# Mutational analysis of a nanobody against a Brachyspira Smr domain-containing protein

Target sequence: MNLFIDLHRKSAKEARRYFTSLLMMLCILKLLFGDNLSINIEIVFGRGLHSENKRPILKYVILRQAERYKYFGYKYKLNKKTANGSMIITF

Starting nanobody (VHH) sequence: QVQLQESGGGLVQAGGSLRLSCTTSGFNFMFSGLSWFRQAPGEEREFVGAIDVLIGFTDYADSVKGRFTISRDNAKNTFYLQMNSLKTEDTAVYYCAKSGDLFGRYKAEDMEYWGQGTQVTVSS

Predicted complex (target, then binder):
């Protein structure tokens, strides 16, 4: 199953809250269904080119949350096709 | 085959309330981003609100914030638009729609499937 979420217009607080809730739900579903559930999800947060000093505030916030819960066993990578403006998580 | 069907439209006085339903089939409802749009005569379809069905997060157009609420019933593959404090400018055909996205993109051109529409008329 391939899912797509676009958070680039959300505040950092809203994006973190949404992303963390989604991530935890998918981790729970993977625990319950195991190999019967296969999910790839692309999450767009933008490159940060429109932020002050071109800092990727949203990108940093989302990547930090993805790393924080990585011990649940999902893998993630930045998507080079979007010039690292999104990431792909595999459950 | 993907299907969306609206119901619950009708005539209501300004200040009143109405609840629309969108019954769906032919796709995985739980992993869906679903939206309400509306179209007044002579205008383009306008975004009203959206829901991520999986986690229940919602987003709304500024013109309806605080008055309209989206909810879902996973057992019935159905999501709803509760419309309160209705105004004459809310008069439109209301459509439910499904995008390829779970959440975040709300333009009419981002929608893959549409319902048939239900008329809502708000009288003064």
């Amino acid at each position: 199953m391939n899912l797509f979420i676009d958070l680039h217009r959300k505040s950092a607080k809203e994006a973190r809250r949404y992303f963390t809730s989604l991530l935890m739900m998918l981790c729970i579903l993977k625990l319950l269904f195991g190999d019967n559930l296969s999910i790839n999800i692309e999450i767009v947060f933008g490159r940060g080119l429109h932020s002050e000093n071109k800092r990727p505030i949203l990108k940093y916030v989302i990547l930090r949350q993805a790393e924080r819960y990585k011990y649940f066993g999902y893998k993630y990578k930045l998507n080079k096709k979007t010039a690292n403006g999104s990431m792909i998580i595999t459950f | 085959q993907v299907q969306l069907q609206e119901s619950g439209g009708g005539l209501v006085q300004a200040g009143g309330s109405l609840r629309l339903s969108c019954t769906t089939s032919g796709f995985n409802f739980m992993f869906s981003g679903l939206s309400w749009f509306r179209q007044a005569p002579g205008e383009e379809r306008e975004f009203v609100g959206a829901i991520d069905v999986l986690i229940g997060f919602t987003d709304y157009a500024d013109s309806v914030k605080g008055r309209f609420t989206i909810s879902r019933d996973n057992a019935k593959n159905t999501f709803y638009l509760q419309m309160n404090s209705l105004k004459t400018e809310d008069t439109a055909v209301y459509y439910c729609a499904k995008s390829g996205d779970l959440f975040g993109r709300y333009k009419a051109e981002d929608m893959e499937y549409w319902g048939q529409g239900t008329q809502v008329t708000v009288s003064s």

The site on the target, an Smr domain-containing protein from Brachyspira, combined a helical face running from Arg17 to Leu29, a strand carrying Phe4, Ile5 and Asp6, and nearby residues such as Lys10. In the starting design, the nanobody's CDR1 covered a hydrophobic patch around target Leu29, CDR2 lay against the helix, and CDR3 paired with the strand through backbone hydrogen bonds.

All structures and binding effects described here were predicted computationally and should not be taken as experimental findings. Residues are numbered sequentially along each chain, without an antibody numbering scheme. Each variant was made from and compared with the working design, the best obtained up to that point.

## Arg105 to Tyr

The Arg105 to Tyr mutant looked like a large step backward in predicted binding. In the starting design, this CDR3 arginine lay against target Phe4 and Asp6, whereas with tyrosine the nanobody could not be placed reliably. A flexible, positively charged side chain probably suited the neighborhood of Asp6 better than a rigid, neutral ring.

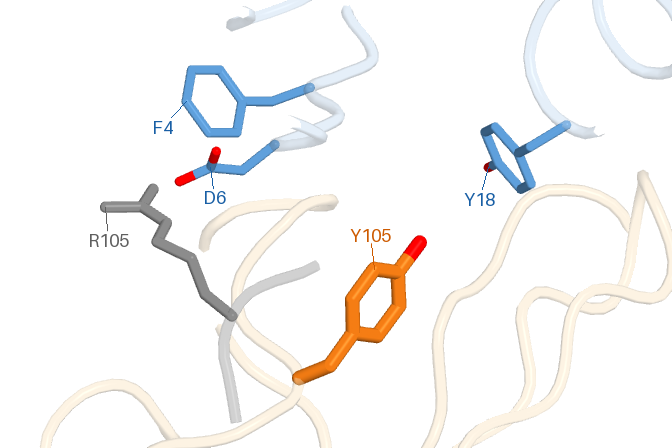
Arg105 to Tyr overlaid on the earlier pose, with the old side chain in gray, the new one in orange, and target Phe4, Asp6 and Tyr18 in blue. Throughout, dashed lines are the polar contacts of just the one model drawn; a bond that most other predictions lack is treated as absent in the text.

## Leu102 to Val and Arg105 to Asn

Predicted affinity after mutating Leu102 to Val and Arg105 to Asn stood far below that of the working design. Leu102 had touched target Ile5 and formed a backbone hydrogen bond with Phe4, against which Arg105 also rested. No dependable complex emerged for the variant. Both replacements shortened side chains along the target strand, but their effects could not be separated.

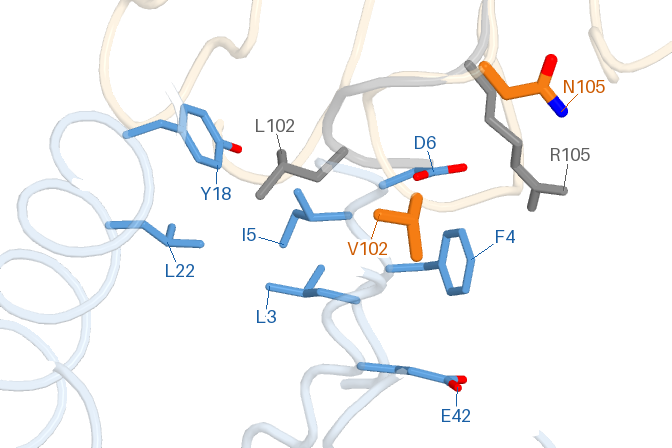
Leu102 to Val and Arg105 to Asn overlaid on the earlier pose, near target Phe4, Ile5 and Asp6.

## Phe57 to Val

The Phe57 to Val variant sharply reduced modelled binding relative to the working design. The CDR2 phenylalanine had covered Arg17, Tyr18 and Ser21 of the target helix, and without it the binding mode became uncertain. Valine, although hydrophobic, presumably lacked the reach and broad face needed to span this surface.

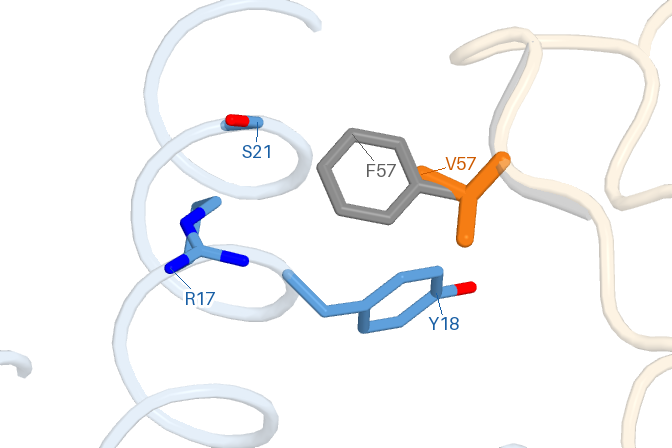
Phe57 to Val overlaid on the earlier pose, beside target Arg17, Tyr18 and Ser21.

## Leu54 to Ala and Leu102 to Gly

The binder was mutated from Leu54 to Ala and from Leu102 to Gly. The predicted outcome was a steep decline in binding. These leucines had met different parts of the target, Leu54 at Met25 and Leu26 and Leu102 at Phe4 and Ile5, and the variant had no well-defined placement. Lost hydrophobic surface or a looser CDR3 backbone could have been responsible.

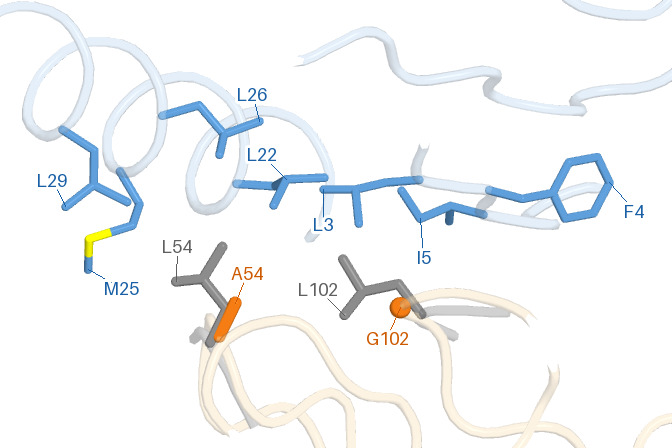
Leu54 to Ala and Leu102 to Gly overlaid on the earlier pose, with target Phe4, Ile5, Met25 and Leu26.

## Ile55 to Val and Phe103 to Trp

The mutant combining Ile55 to Val with Phe103 to Trp looked like an improvement in predicted binding. In CDR2, Val55 retained contact with target Tyr18 and Leu22 but, in this model, no longer reached Ser21 or Met25. In CDR3, Trp103 preserved the backbone hydrogen bond to target Asp6 and the packing against Tyr18, while also reaching Ile5. Nearby, binder Tyr106 gained a hydrogen bond to target Lys10.

The larger indole may have filled the space between strand and helix more completely, although neither mutation was tested alone. Both were carried into the working design.

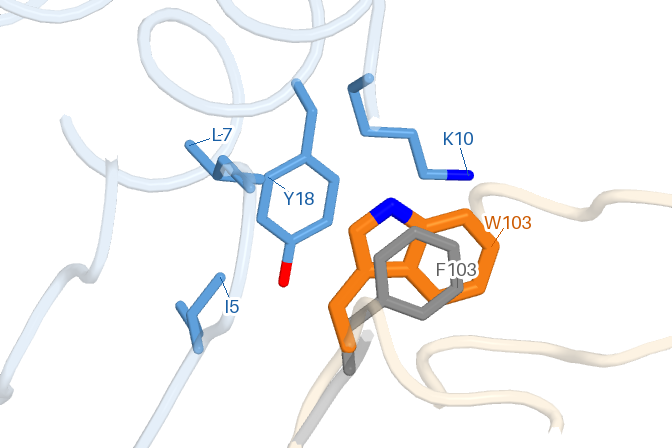
Phe103 to Trp among target Ile5, Leu7, Lys10 and Tyr18.

## Gly104 to Phe

Computed affinity after Gly104 to Phe fell far below that of the new working design. The glycine had only grazed target Asp6, yet its replacement left no credible bound arrangement. Situated between binder Trp103 and Arg105, this position may have lacked room for a side chain or required a backbone conformation peculiar to glycine.

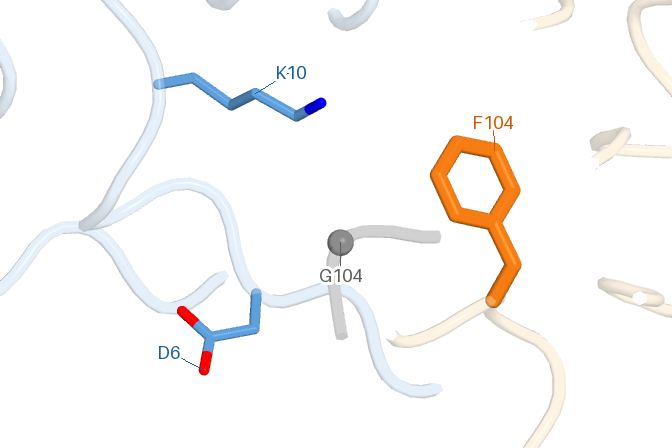
Gly104 to Phe overlaid on the earlier pose, near target Asp6 and Lys10.

## Asp52 to Tyr

Relative to the working design, the Asp52 to Tyr variant greatly weakened predicted binding. This CDR2 aspartate had both rested against target Tyr18 and hydrogen-bonded to it, while the variant's contacts could not be assigned with confidence. A compact carboxylate is a good acceptor for a tyrosine hydroxyl, and a bulky ring probably could not reproduce that geometry.

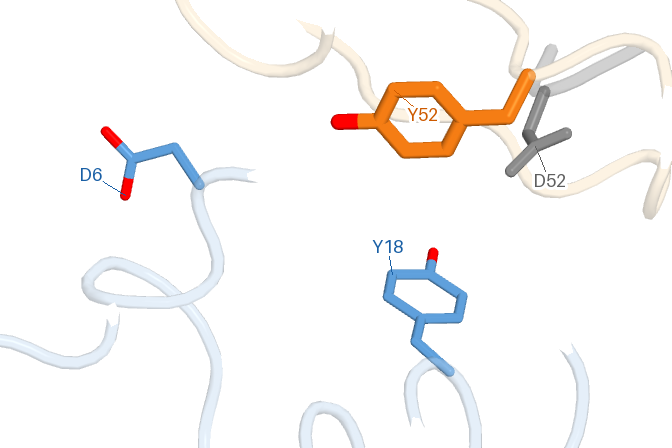
Asp52 to Tyr with target Asp6 and Tyr18.

## Gly33 to Ala and Trp103 to Phe

Gly33 to Ala was introduced together with the reversion of Trp103 to Phe. The result was a large decline in modelled binding, with no trustworthy structure for the complex. Gly33, in CDR1, had made no persistent target contact, whereas Trp103 had engaged Ile5, Asp6 and Tyr18. Because the starting design had accommodated Phe103, crowding by the new methyl group at position 33 was plausible. That design had also carried Ile55, however, so the cause remained unresolved.

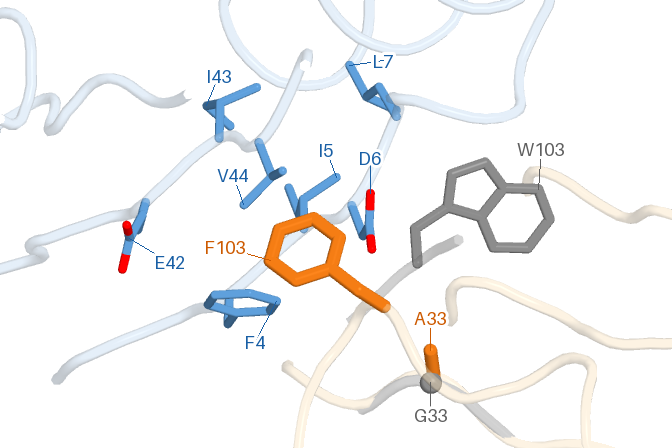
Gly33 to Ala and Trp103 to Phe overlaid on the earlier pose, with target Phe4, Ile5, Asp6 and Leu7.

## Arg105 to Phe

In the predictions, the Arg105 to Phe mutant looked like a major setback. The arginine's contacts with target Phe4 and Asp6 gave way to an uncertain binding mode, as they had with tyrosine. This suggested that the tyrosine hydroxyl had not been the difficulty, and pointed to the lost charge or the shape of the ring.

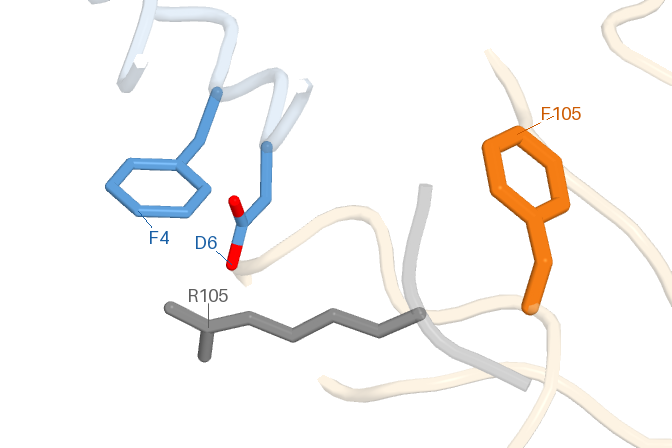
Arg105 to Phe overlaid on the earlier pose, beside target Phe4 and Asp6.

## Gly104 to Ala

Expected affinity after Gly104 to Ala stood far below that of the working design. Where glycine had lightly brushed target Asp6, a single added methyl group was enough to prevent a convincing fit. The earlier phenylalanine result was therefore unlikely to reflect only the great size of that residue.

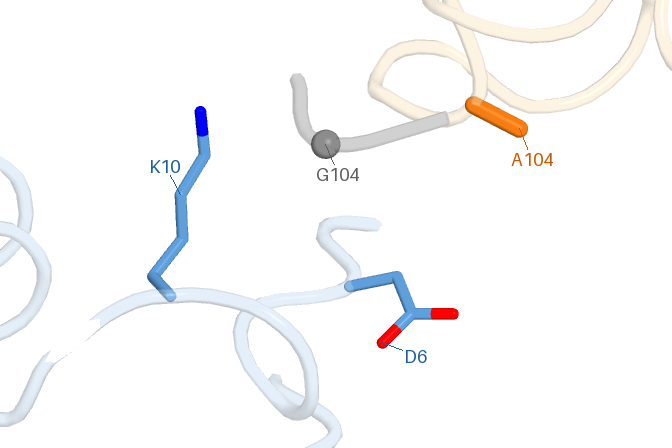
Gly104 to Ala overlaid on the earlier pose, near target Asp6 and Lys10.

## Gly100 to Lys

The Gly100 to Lys variant greatly improved predicted binding and became the working design. Neither residue made a steady contact with the target, so the contacts did not explain the gain. Replacing glycine may have restricted CDR3 to a more suitable conformation, or the positive charge may have acted at a distance, but both ideas remained conjecture.

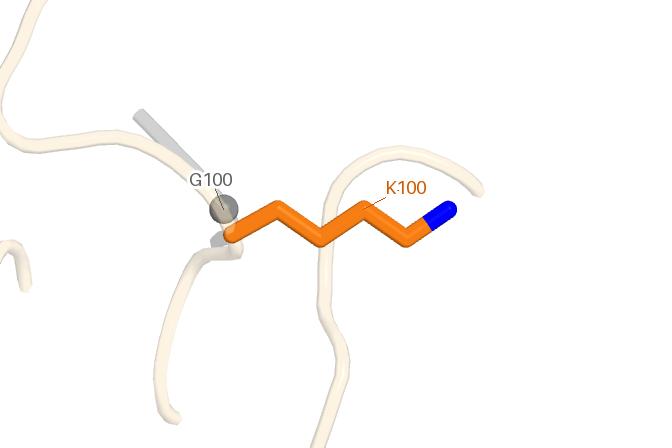
Gly100 to Lys, with no target residue close enough to be drawn.

## Leu54 to Gln

The binder was next mutated from Leu54 to Gln. The computed outcome was a severe decline in binding. Leucine had rested on target Met25 and Leu26, and the glutamine variant could not be positioned reliably. An amide at this nonpolar patch would probably have had to shed water without gaining hydrogen bonds in return.

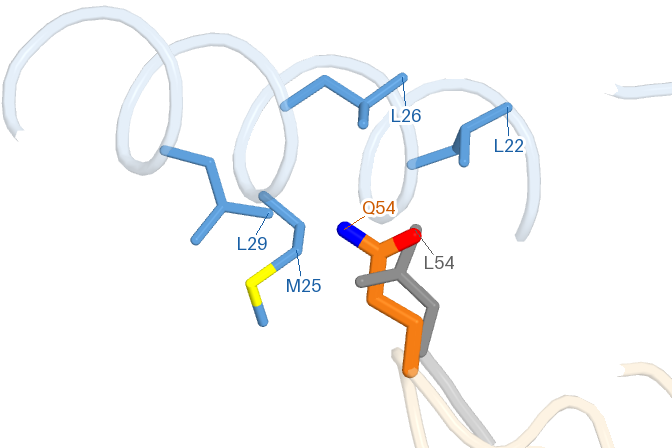
Leu54 to Gln overlaid on the earlier pose, facing target Leu22, Met25, Leu26 and Leu29.

## Gly104 to Ser

The Gly104 to Ser mutant looked like a large step backward in modelled binding. Serine might in principle have turned the glancing contact with target Asp6 into a hydrogen bond, but no well-defined complex resulted. Aromatic, small nonpolar and small polar replacements had now fared alike, consistent with a need for glycine's minimal size or backbone freedom.

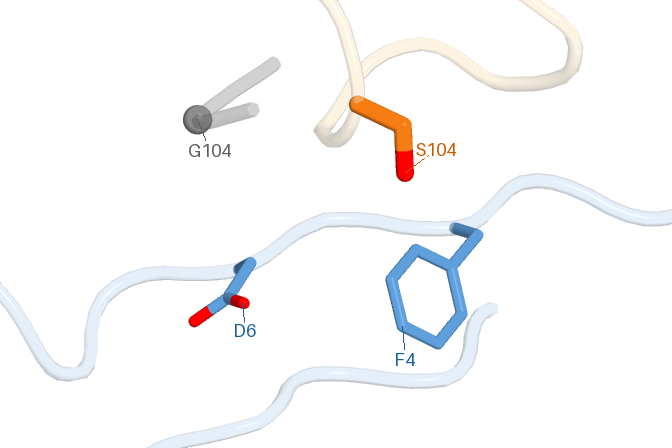
Gly104 to Ser overlaid on the earlier pose, near target Phe4 and Asp6.

## Asp59 to Gly

Predicted affinity after Asp59 to Gly lay far below that of the working design. The mutation removed the CDR2 carboxylate that had formed a salt bridge with target Lys10, and it left the nanobody's orientation in doubt. That charge pair probably helped to anchor the interface, although added backbone flexibility could also have contributed to the loss.

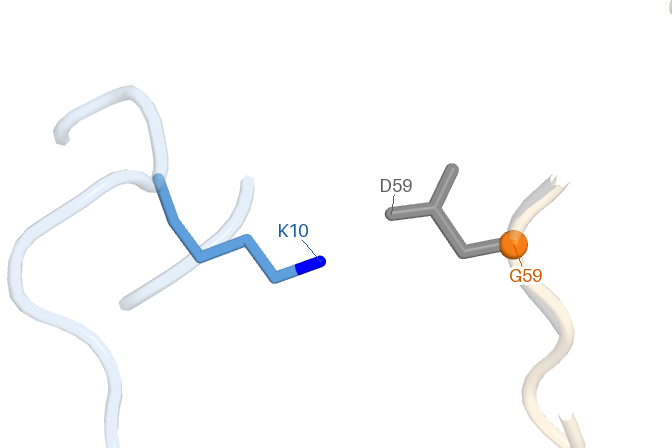
Asp59 to Gly overlaid on the earlier pose, opposite target Lys10.

## Asp101 to Ala

The Asp101 to Ala variant improved computed binding relative to the working design and was carried forward. Alanine lay against target Phe4 as aspartate had done. The gain came even though binder Leu54 lost contact with target Leu26, and Trp103 with target Ile5. A likely explanation was that a carboxylate had been costly to hold against the nonpolar ring of Phe4.

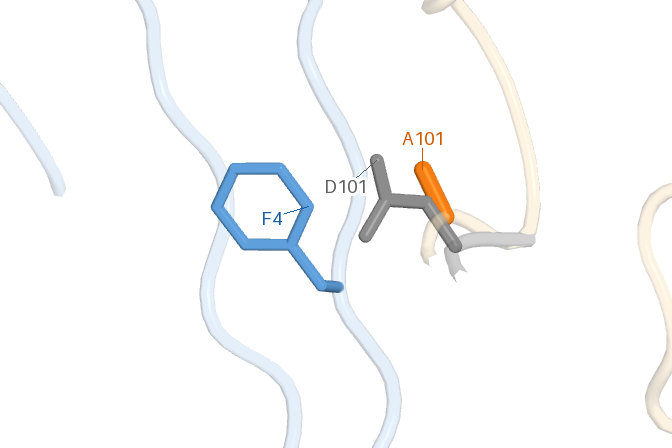
Asp101 to Ala beside target Phe4.

## Phe31 to Tyr

The Phe31 to Tyr mutant looked neutral for predicted binding and was not retained. In CDR1, tyrosine kept the contacts with target Met1, Leu3 and Leu29 but lost the one with Ile39. The aromatic ring common to both residues appeared to supply the useful packing, with no net benefit from the hydroxyl.

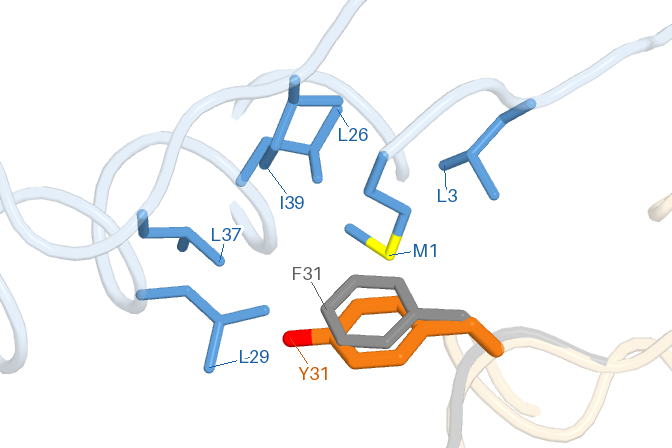
Phe31 to Tyr among target Met1, Leu3, Leu29 and Ile39.

## Ala101 to Ser

Modelled affinity after Ala101 to Ser stood about level with that of the working design, which kept alanine. Both side chains touched target Phe4. Tolerance of a small hydroxyl group supported the inference that aspartate had been disfavored for its charge or size, more than for polarity alone.

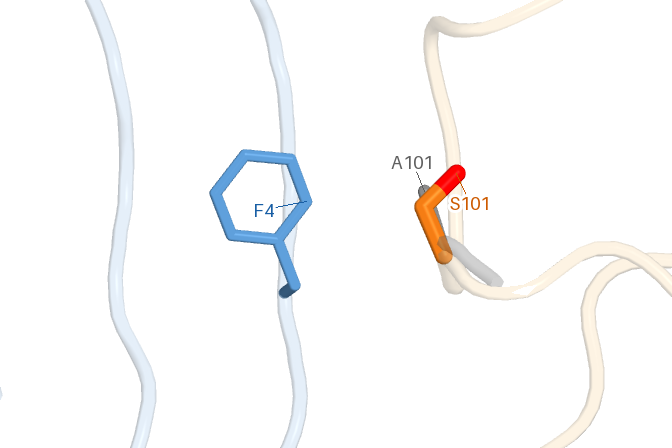
Ala101 to Ser beside target Phe4.

## Leu54 to Met

The Leu54 to Met variant did essentially nothing to predicted binding, and leucine was retained. Methionine preserved the contact with target Met25 and extended to Leu29. Elsewhere, binder Trp103 regained target Ile5, while binder Phe31 lost Ile39. Set beside the result for the similarly sized glutamine, this suggested that hydrophobic character mattered more here than exact shape.

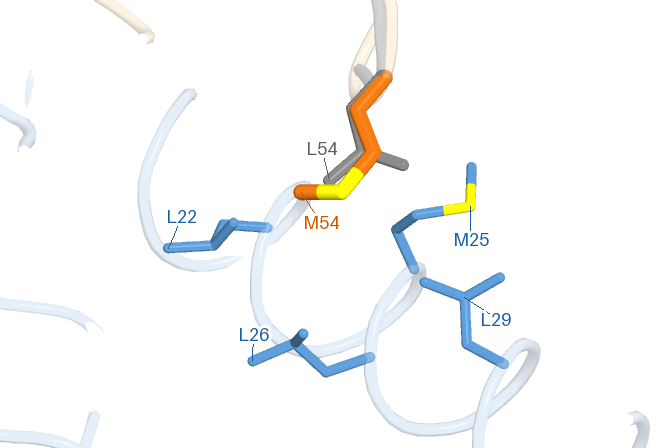
Leu54 to Met facing target Leu22, Met25, Leu26 and Leu29.

## The resulting design and the preferences of the site

The best design overall carried Ile55 to Val, Gly100 to Lys, Asp101 to Ala and Phe103 to Trp. Its predicted binding was far better than that of the starting nanobody.

Final sequence: QVQLQESGGGLVQAGGSLRLSCTTSGFNFMFSGLSWFRQAPGEEREFVGAIDVLVGFTDYADSVKGRFTISRDNAKNTFYLQMNSLKTEDTAVYYCAKSKALWGRYKAEDMEYWGQGTQVTVSS

Its interface was modelled with confidence. In this structure, binder Arg105 formed a salt bridge with target Asp6, Trp103 lay against target Lys10 and Tyr18, and Val55 reached target Ser21 as well as Tyr18 and Leu22.

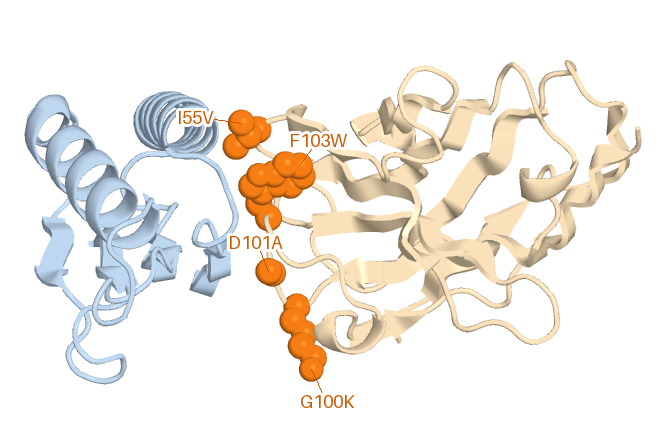
The whole final complex, with the target in pale blue, the binder in pale orange, and side chains that differ from the start as orange spheres.

Along the target strand, the predictions favored a CDR3 that paired its backbone with Phe4 and Asp6 through Leu102 and Trp103, followed by glycine at 104, arginine at 105 and a tyrosine at 106 within hydrogen-bonding reach of target Lys10. A small, uncharged residue suited position 101, and lysine was strongly preferred to glycine at 100 despite making no steady contact.

On and around the helix, they favored aromatic rings at binder positions 31 and 57, leucine or methionine at 54, and valine at 55, the last assessed only in combination with Trp103. Aspartates at 52 and 59 supplied the polar partners for target Tyr18 and Lys10, respectively.

The changes to avoid, according to the predictions, were adding a side chain at 104, placing an aromatic ring at 52 or 105, making 54 polar, shrinking 57, removing the carboxylate at 59 and restoring it at 101. Shortening Leu102 and enlarging Gly33 also warranted caution, although both were examined only alongside other mutations.